Side-chain changes in a minibinder against an archaeal nuclease domain

The surface covered by the binder is a face of β-strands bearing tyrosines and aliphatic side chains, bordered by a short helix, a polar loop and the charged C-terminal tail. It belongs to an archaeal Phage-Barnase-EndoU-ColicinE5/D-RelE like nuclease 3 domain-containing protein, and a 69-residue minibinder lays two helices across it. The structures here are all computed, and every statement about binding is inferred from them without any measurement.

Target sequence: MNKNSRKSERFTENSTKENLDFIFNDKLGRTLILPHERIKHIYKHPEMQNKLYLVEITIKETDFIEEDLNRSKIIYYYKYFKEYRRDVMVVVKINSHGKILTAYMVEK

Starting design: MSEELFQRFLHQMRRVVRRLKREGVSGEEMRRILQKNYARFNEAQAIILGEPVPYDQADFDRAFRILYP

This is the structural model for those sequences.
């Protein structure tokens, strides 16, 4: 969280277009990777355009985490955002670390 | 969609329906919102499965009757 307010290091839209992966740690210390190729899946949801910071916040300050009932390697992170009056849900596949597959806002 | 995905959708939407009811949403507005969520759910599950999960109106209608009787 050292640079969450756009400081000396640039974290902009251009960085997401330069094939860079993002790395986040959840509240329990688990490393989650957002591969660059997965950003296109997130951006298919219009409300998520240019809002990857919501993915980061959802992972780091999650309200609750839920395992898929049938696919034990799939987990869901949820956080409610008052600003949007909606939950953001992040879908993660767990192996040795977590891989973010997609994210979207649960619609209102 | 498979019965397993259907039950996952129901599970995921129960929280949404409770919140929307508390906010005064009902009727056709509730249906519209849940239809959008069904489409997004299918897209997410397609990513997880690596194969398409097509939108099926009959599946949605069945889910809606369960979620908002």
């Amino acid at each position: 969280m050292n640079k969450n307010s756009r400081k000396s290091e640039r974290f902009t839209e251009n960085s997401t277009k330069e094939n860079l992966d993002f790395i986040f740690n959840d509240k329990l210390g688990r490393t989650l990777i957002l591969p660059h190729e997965r950003i296109k899946h997130i951006y298919k949801h219009p409300e998520m355009q240019n809002k990857l910071y919501l993915v980061e916040i959802t992972i780091k300050e999650t309200d609750f985490i839920e395992e898929d009932l049938n696919r034990s390697k799939i987990i869901y992170y949820y956080k409610y955002f008052k600003e949007y009056r909606r939950d953001v849900m992040v879908v993660v596949k767990i192996n040795s670390h977590g891989k973010i597959l997609t994210a979207y806002m649960v619609e209102k | 969609m498979s019965e397993e995905l259907f039950q996952r959708f129901l599970h995921q939407m129960r929280r949404v329906v409770r919140r929307l009811k508390r906010e005064g949403v009902s009727g056709e507005e509730m249906r519209r919102i849940l239809q959008k969520n069904y489409a997004r759910f299918n897209e997410a599950q397609a990513i997880i499965l690596g194969e398409p999960v097509p939108y099926d109106q009959a599946d949605f209608d069945r889910a809606f009757r369960i979620l908002y009787p």

Each mutant is made from, and compared with, the best design so far. Mutations always refer to the binder.

E23A is a poorer predicted binder than the starting design. Glu23, in the first helix, forms a salt bridge with the target's terminal Lys108. Alanine, short and uncharged, keeps no lasting contact, and the binder's Lys36 also loses touch with the target's Glu107, suggesting a looser hold on the tail.

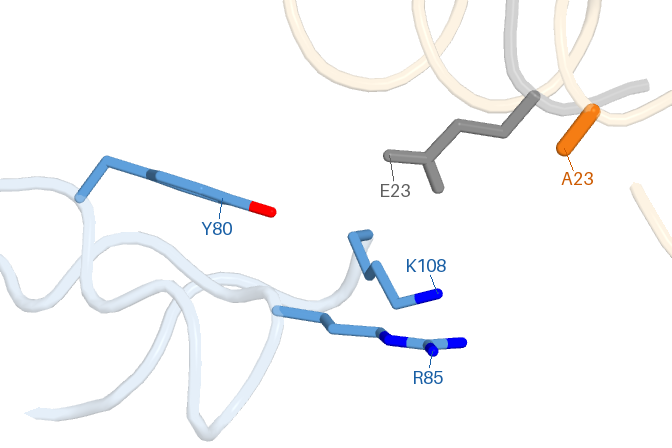
E23A near the target's Tyr80, Arg85 and Lys108, with the old side chain in gray, the new one in orange and target residues in blue. In every panel, a dashed line is a polar contact in that particular model; the text counts only contacts that most of the models share.

S26T/I33V/R40L far outperforms the starting design in silico and becomes the best design so far. Loop position 26 stays clear of the target. In the second helix, Val33 retains isoleucine's contact with the target's Lys108 but not with Glu107. Leu40 gives up arginine's salt bridges to the target's Glu47 and Glu107 while still lying against Tyr104 and Glu107. A nonpolar side chain may suit the tyrosine ring, although this mutant alone cannot apportion the credit.

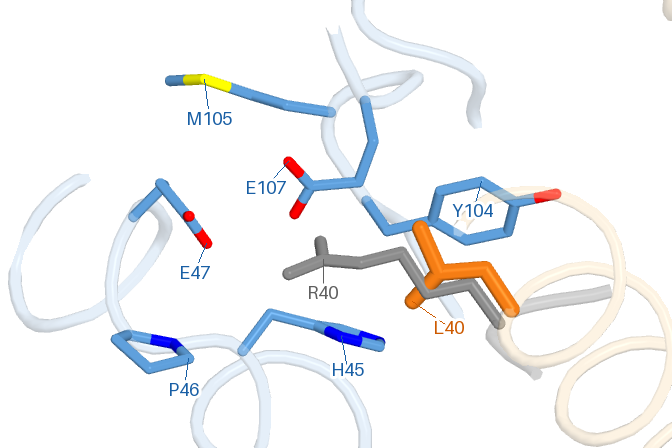
R40L with the target's His45, Glu47, Tyr104 and Glu107.

V33E underperforms by a wide margin in silico. Val33 rests against the target's Lys108, whereas the mutant cannot be placed reliably on the target. Glutamate might seem a natural partner for lysine, but it may remove a nonpolar contact and bring negative charge too near the target's Glu107.

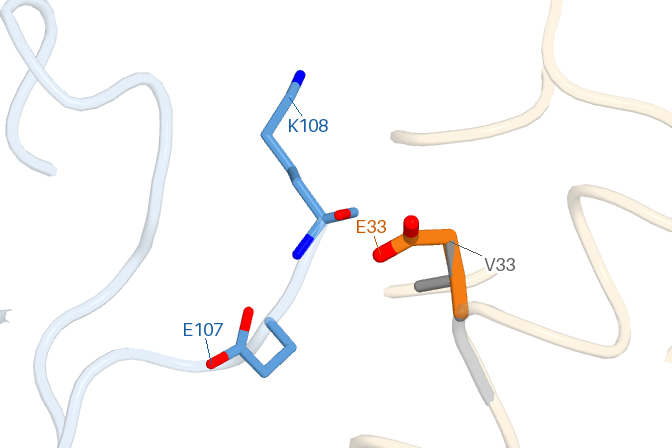
V33E, laid onto the earlier design's pose, beside the target's Glu107 and Lys108.

R15S/V16I/Q45N is a much poorer predicted binder. In the first helix, Ser15 loses arginine's contact with the target's Phe64 and its salt bridge to Asp87, while Ile16 meets Val106 more fully than valine does. In the second, the shorter Asn45 keeps glutamine's hydrogen bond to the target's Arg71 but not to Tyr76, and the binder's Ile48 now touches Arg71. The lost polar bonds plausibly outweigh the added packing, though the effects cannot be separated.

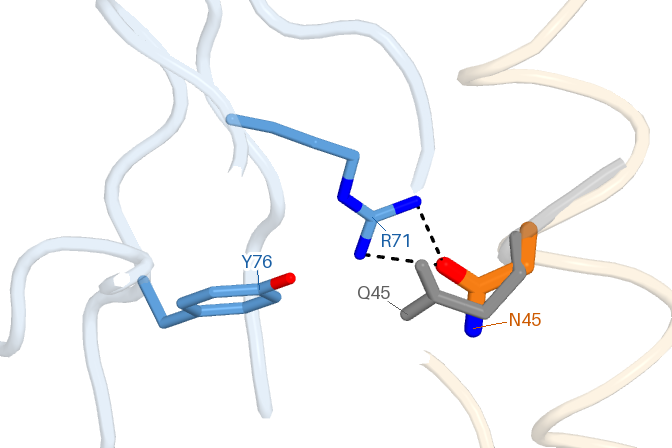
Q45N with the target's Arg71 and Tyr76.

With E43R, the design underperforms in silico. Both glutamate and arginine at this second-helix position only graze the target's Lys44 and His45, so the contacts do not explain the decline. A positive charge near the lysine is one possible cause.

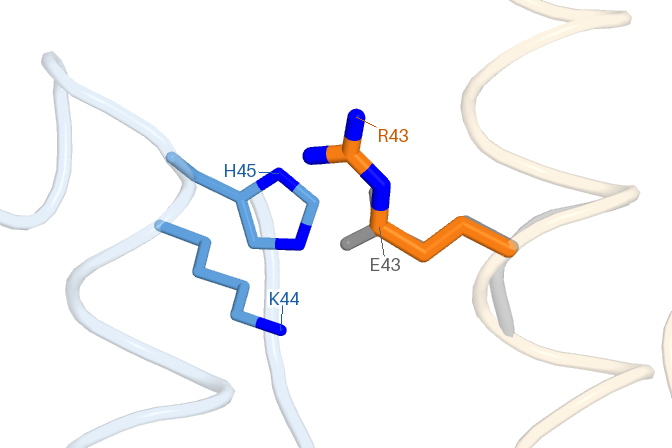
E43R beside the target's Lys44 and His45.

E23K gives a far poorer predicted binder. The salt bridge from Glu23 to the target's Lys108 gives way to a pairing of like charges, and no dependable binding arrangement emerges. Together with E23A, this suggests that removing the acid is costly and that a positive charge adds repulsion.

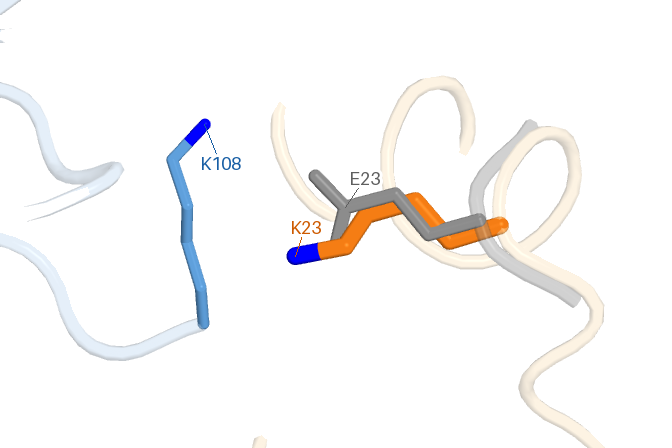
E23K with the target's Lys108.

The mutant R15A/R19Y/I47V underperforms in silico. Ala15 loses the target's Phe64 and Asp87, and Tyr19 exchanges arginine's contacts with Tyr80 and Asp87 for one with Lys108. Val47, in the second helix, still meets the target's His41, Leu101 and Thr102. Along the target's tail, the binder's Glu23 loses its salt bridge, and Val33 gains contact with Glu107 as Leu40 loses it. Removing both salt bridges to Asp87 is a likely, but not isolated, cause.

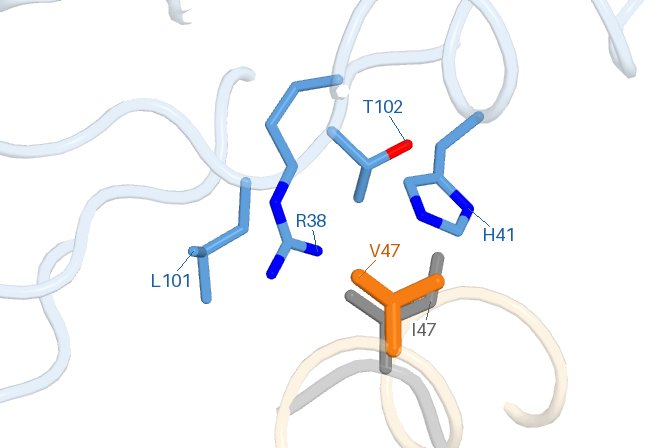
I47V among the target's Arg38, His41, Leu101 and Thr102.

I47T is also a poorer predicted binder. Threonine keeps isoleucine's contacts with the target's Leu101 and Thr102 but no longer reaches His41, and a new contact between the binder's Ile48 and the target's Arg71 does not compensate. A smaller, more polar side chain probably fills this partly hydrophobic site less well.

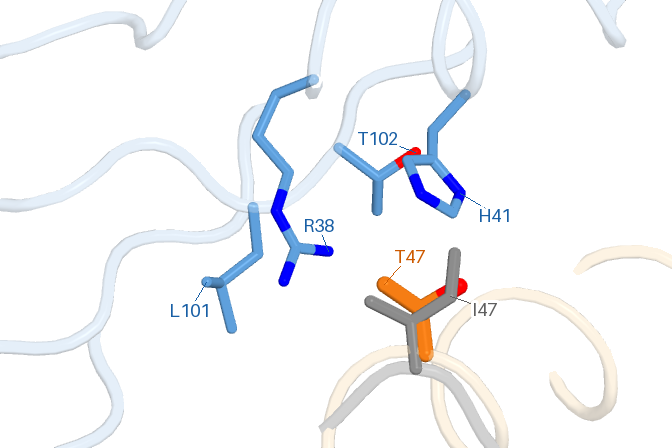
I47T with the target's Arg38, His41, Leu101 and Thr102.

R8Y/L40Y/F41Y underperforms heavily in silico, and its position on the target is uncertain. Beforehand, Arg8 in the first helix forms a salt bridge with the target's Glu66, lies against Tyr76 and hydrogen-bonds to Tyr78. Leu40 covers the target's Tyr104 and Glu107, and Phe41 just brushes Tyr104. Three tyrosines may be hard to accommodate, but none can be singled out.

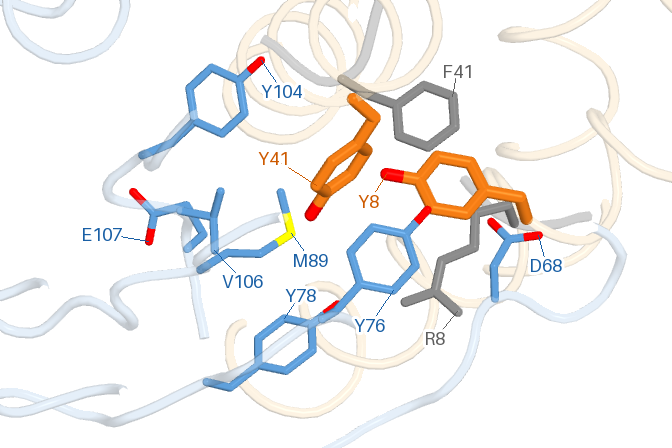
R8Y and F41Y near the target's Asp68, Tyr76, Tyr78, Met89 and Tyr104.

E4S/R15H/L40R is a much poorer predicted binder. Ser4, early in the first helix, keeps glutamate's contact with the target's Asn70. His15 offers a hydrogen bond to Asp87 in place of arginine's salt bridge and loses Phe64. Arg40 restores the salt bridges to the target's Glu47 and Glu107 and adds a hydrogen bond to His45. These extra polar contacts do not rescue the combination.

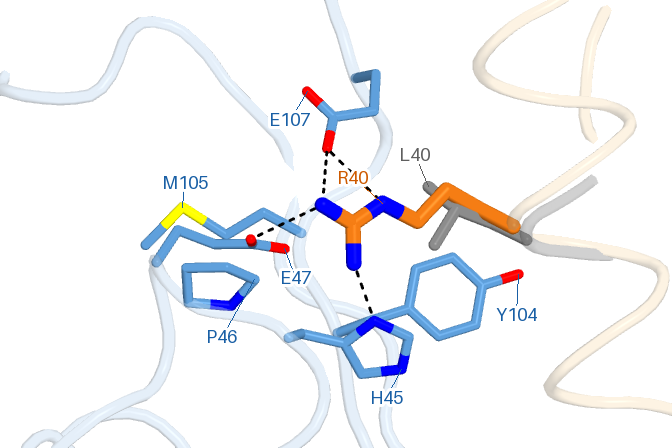
L40R among the target's His45, Glu47, Tyr104 and Glu107.

L20Q outperforms the best design so far in silico and replaces it. Leu20, in the first helix, hardly reaches the target's Lys108, whereas glutamine settles against it. The binder's Lys36 also gains a hydrogen bond to the backbone of Lys108, although the Glu23 salt bridge drops out of this model. A neutral polar side chain may suit the charged chain end better than leucine.

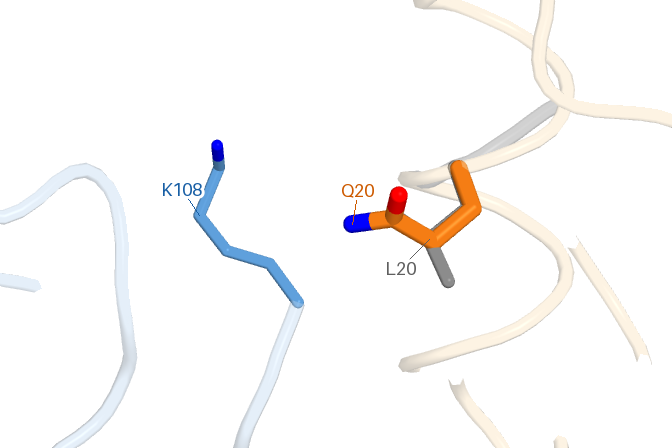
L20Q beside the target's Lys108.

Added to this design, E43L makes a far poorer predicted binder. Leucine lies more closely against the target's His45 than glutamate, which only skims it. That added contact does not explain the loss, though removing an acid near a basic patch might contribute.

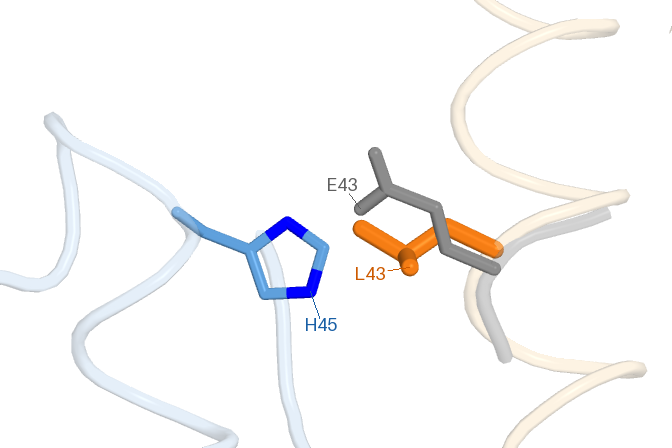
E43L with the target's His45.

L40R on its own underperforms sharply in silico. Arginine keeps leucine's contacts with the target's Tyr104 and Glu107 and adds salt bridges to Glu47 and Glu107. This reversal isolates position 40 and suggests that leucine supplied much of the gain in S26T/I33V/R40L. The ion pairs may not repay the cost of partly burying a flexible, charged side chain.

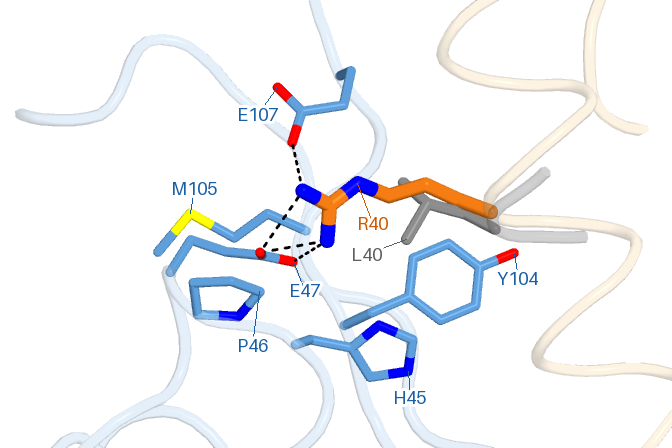
L40R against the target's Glu47, Tyr104, Met105 and Glu107.

N37G/F41W/I47S is a much poorer predicted binder, with no trustworthy placement on the target. Glycine removes the Asn37 side chain, which hydrogen-bonds to the backbone of the target's Glu107, and may destabilize the second helix. Tryptophan adds bulk where Phe41 lightly touches Tyr104, and serine removes most of the isoleucine that meets the target's His41, Leu101 and Thr102. Any of these could contribute.

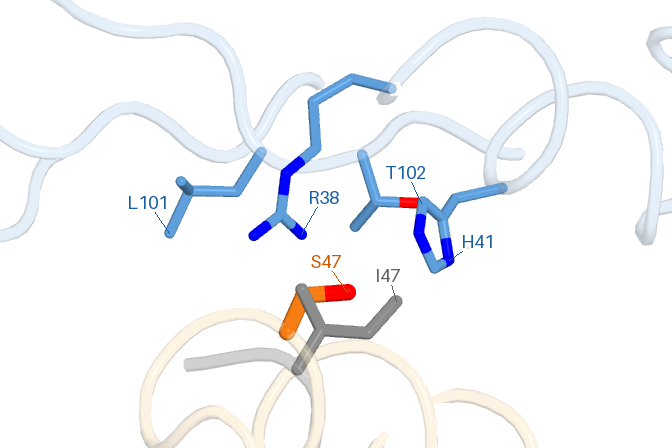
I47S near the target's Arg38, His41, Leu101 and Thr102.

R8Q is a better predicted binder and becomes the best design so far. Glutamine gives up arginine's interactions with the target's Glu66, Tyr76 and Tyr78, instead lying against Asp68 and hydrogen-bonding to the backbone of Leu69. The binder's Glu4 gains a backbone hydrogen bond with the target's Asn70, and its His11 now meets Leu69. The shorter, neutral side chain seems to let the first helix engage this loop more closely.

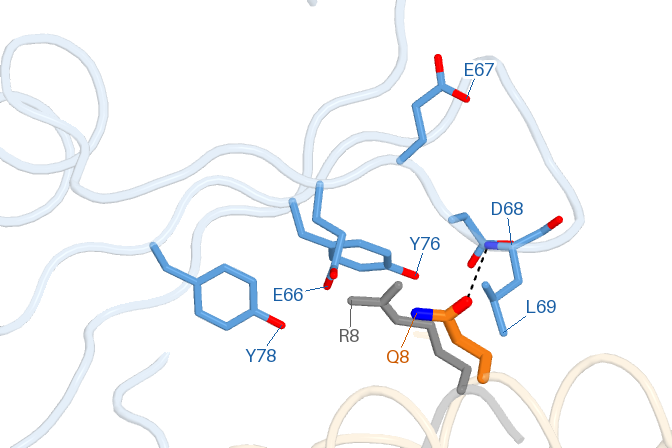
R8Q with the target's Glu66, Asp68, Leu69, Tyr76 and Tyr78.

E43L, now in the design carrying Gln8, leaves predicted binding essentially unchanged and is not kept. Glutamate grazes the target's Lys44 and His45, and leucine only His45. The earlier large penalty therefore appears to depend on the rest of the design, for reasons these faint contacts do not reveal.

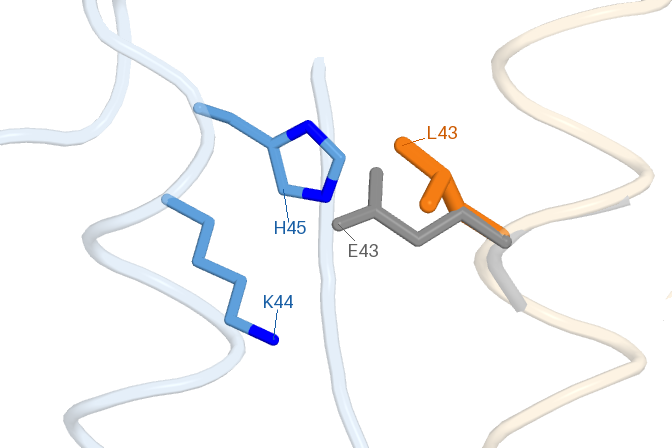
E43L beside the target's Lys44 and His45.

The best design overall carries R8Q/L20Q/S26T/I33V/R40L. It is a far better predicted binder than the starting design, and its interface, which again includes the salt bridge from Glu23 to the target's Lys108, is modelled with confidence.

Final design: MSEELFQQFLHQMRRVVRRQKREGVTGEEMRRVLQKNYALFNEAQAIILGEPVPYDQADFDRAFRILYP

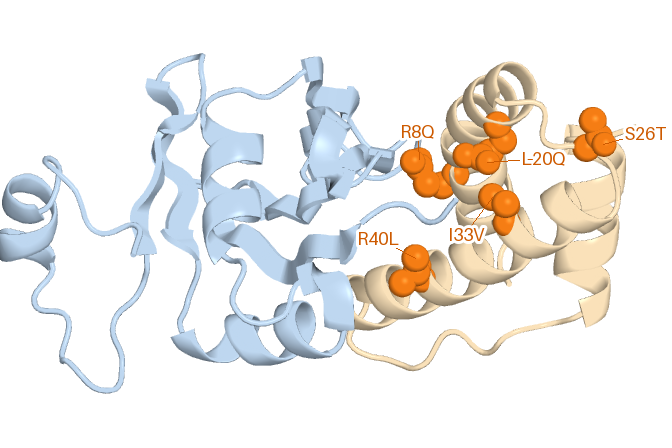
The final complex, with the target in pale blue, the binder in pale orange and side chains that differ from the start as orange spheres.

Against this target, the predictions favor a nonpolar second helix at the key packing sites: leucine at 40 against the target's Tyr104, isoleucine at 47 against His41, Leu101 and Thr102, and valine at 33 beside Lys108. On the first helix they favor neutral glutamines at 8, facing the target's Asp68 and Leu69, and at 20, facing Lys108, with an acid at 23.

The binder's Arg15 and Arg19, paired with the target's Asp87, and its hydrogen-bonding Asn37 and Gln45 appear worth keeping, although they were changed only in combinations. Its His11, against the target's Glu66, and Ile48, against Ile74 and Val91, also form part of the interface but were never varied. The predictions disfavor arginine at 40 or 43, lysine or alanine at 23, glutamate at 33 and small polar residues at 47. As positions 8 and 40 show, a salt bridge in the model is not in itself a reason to keep a residue.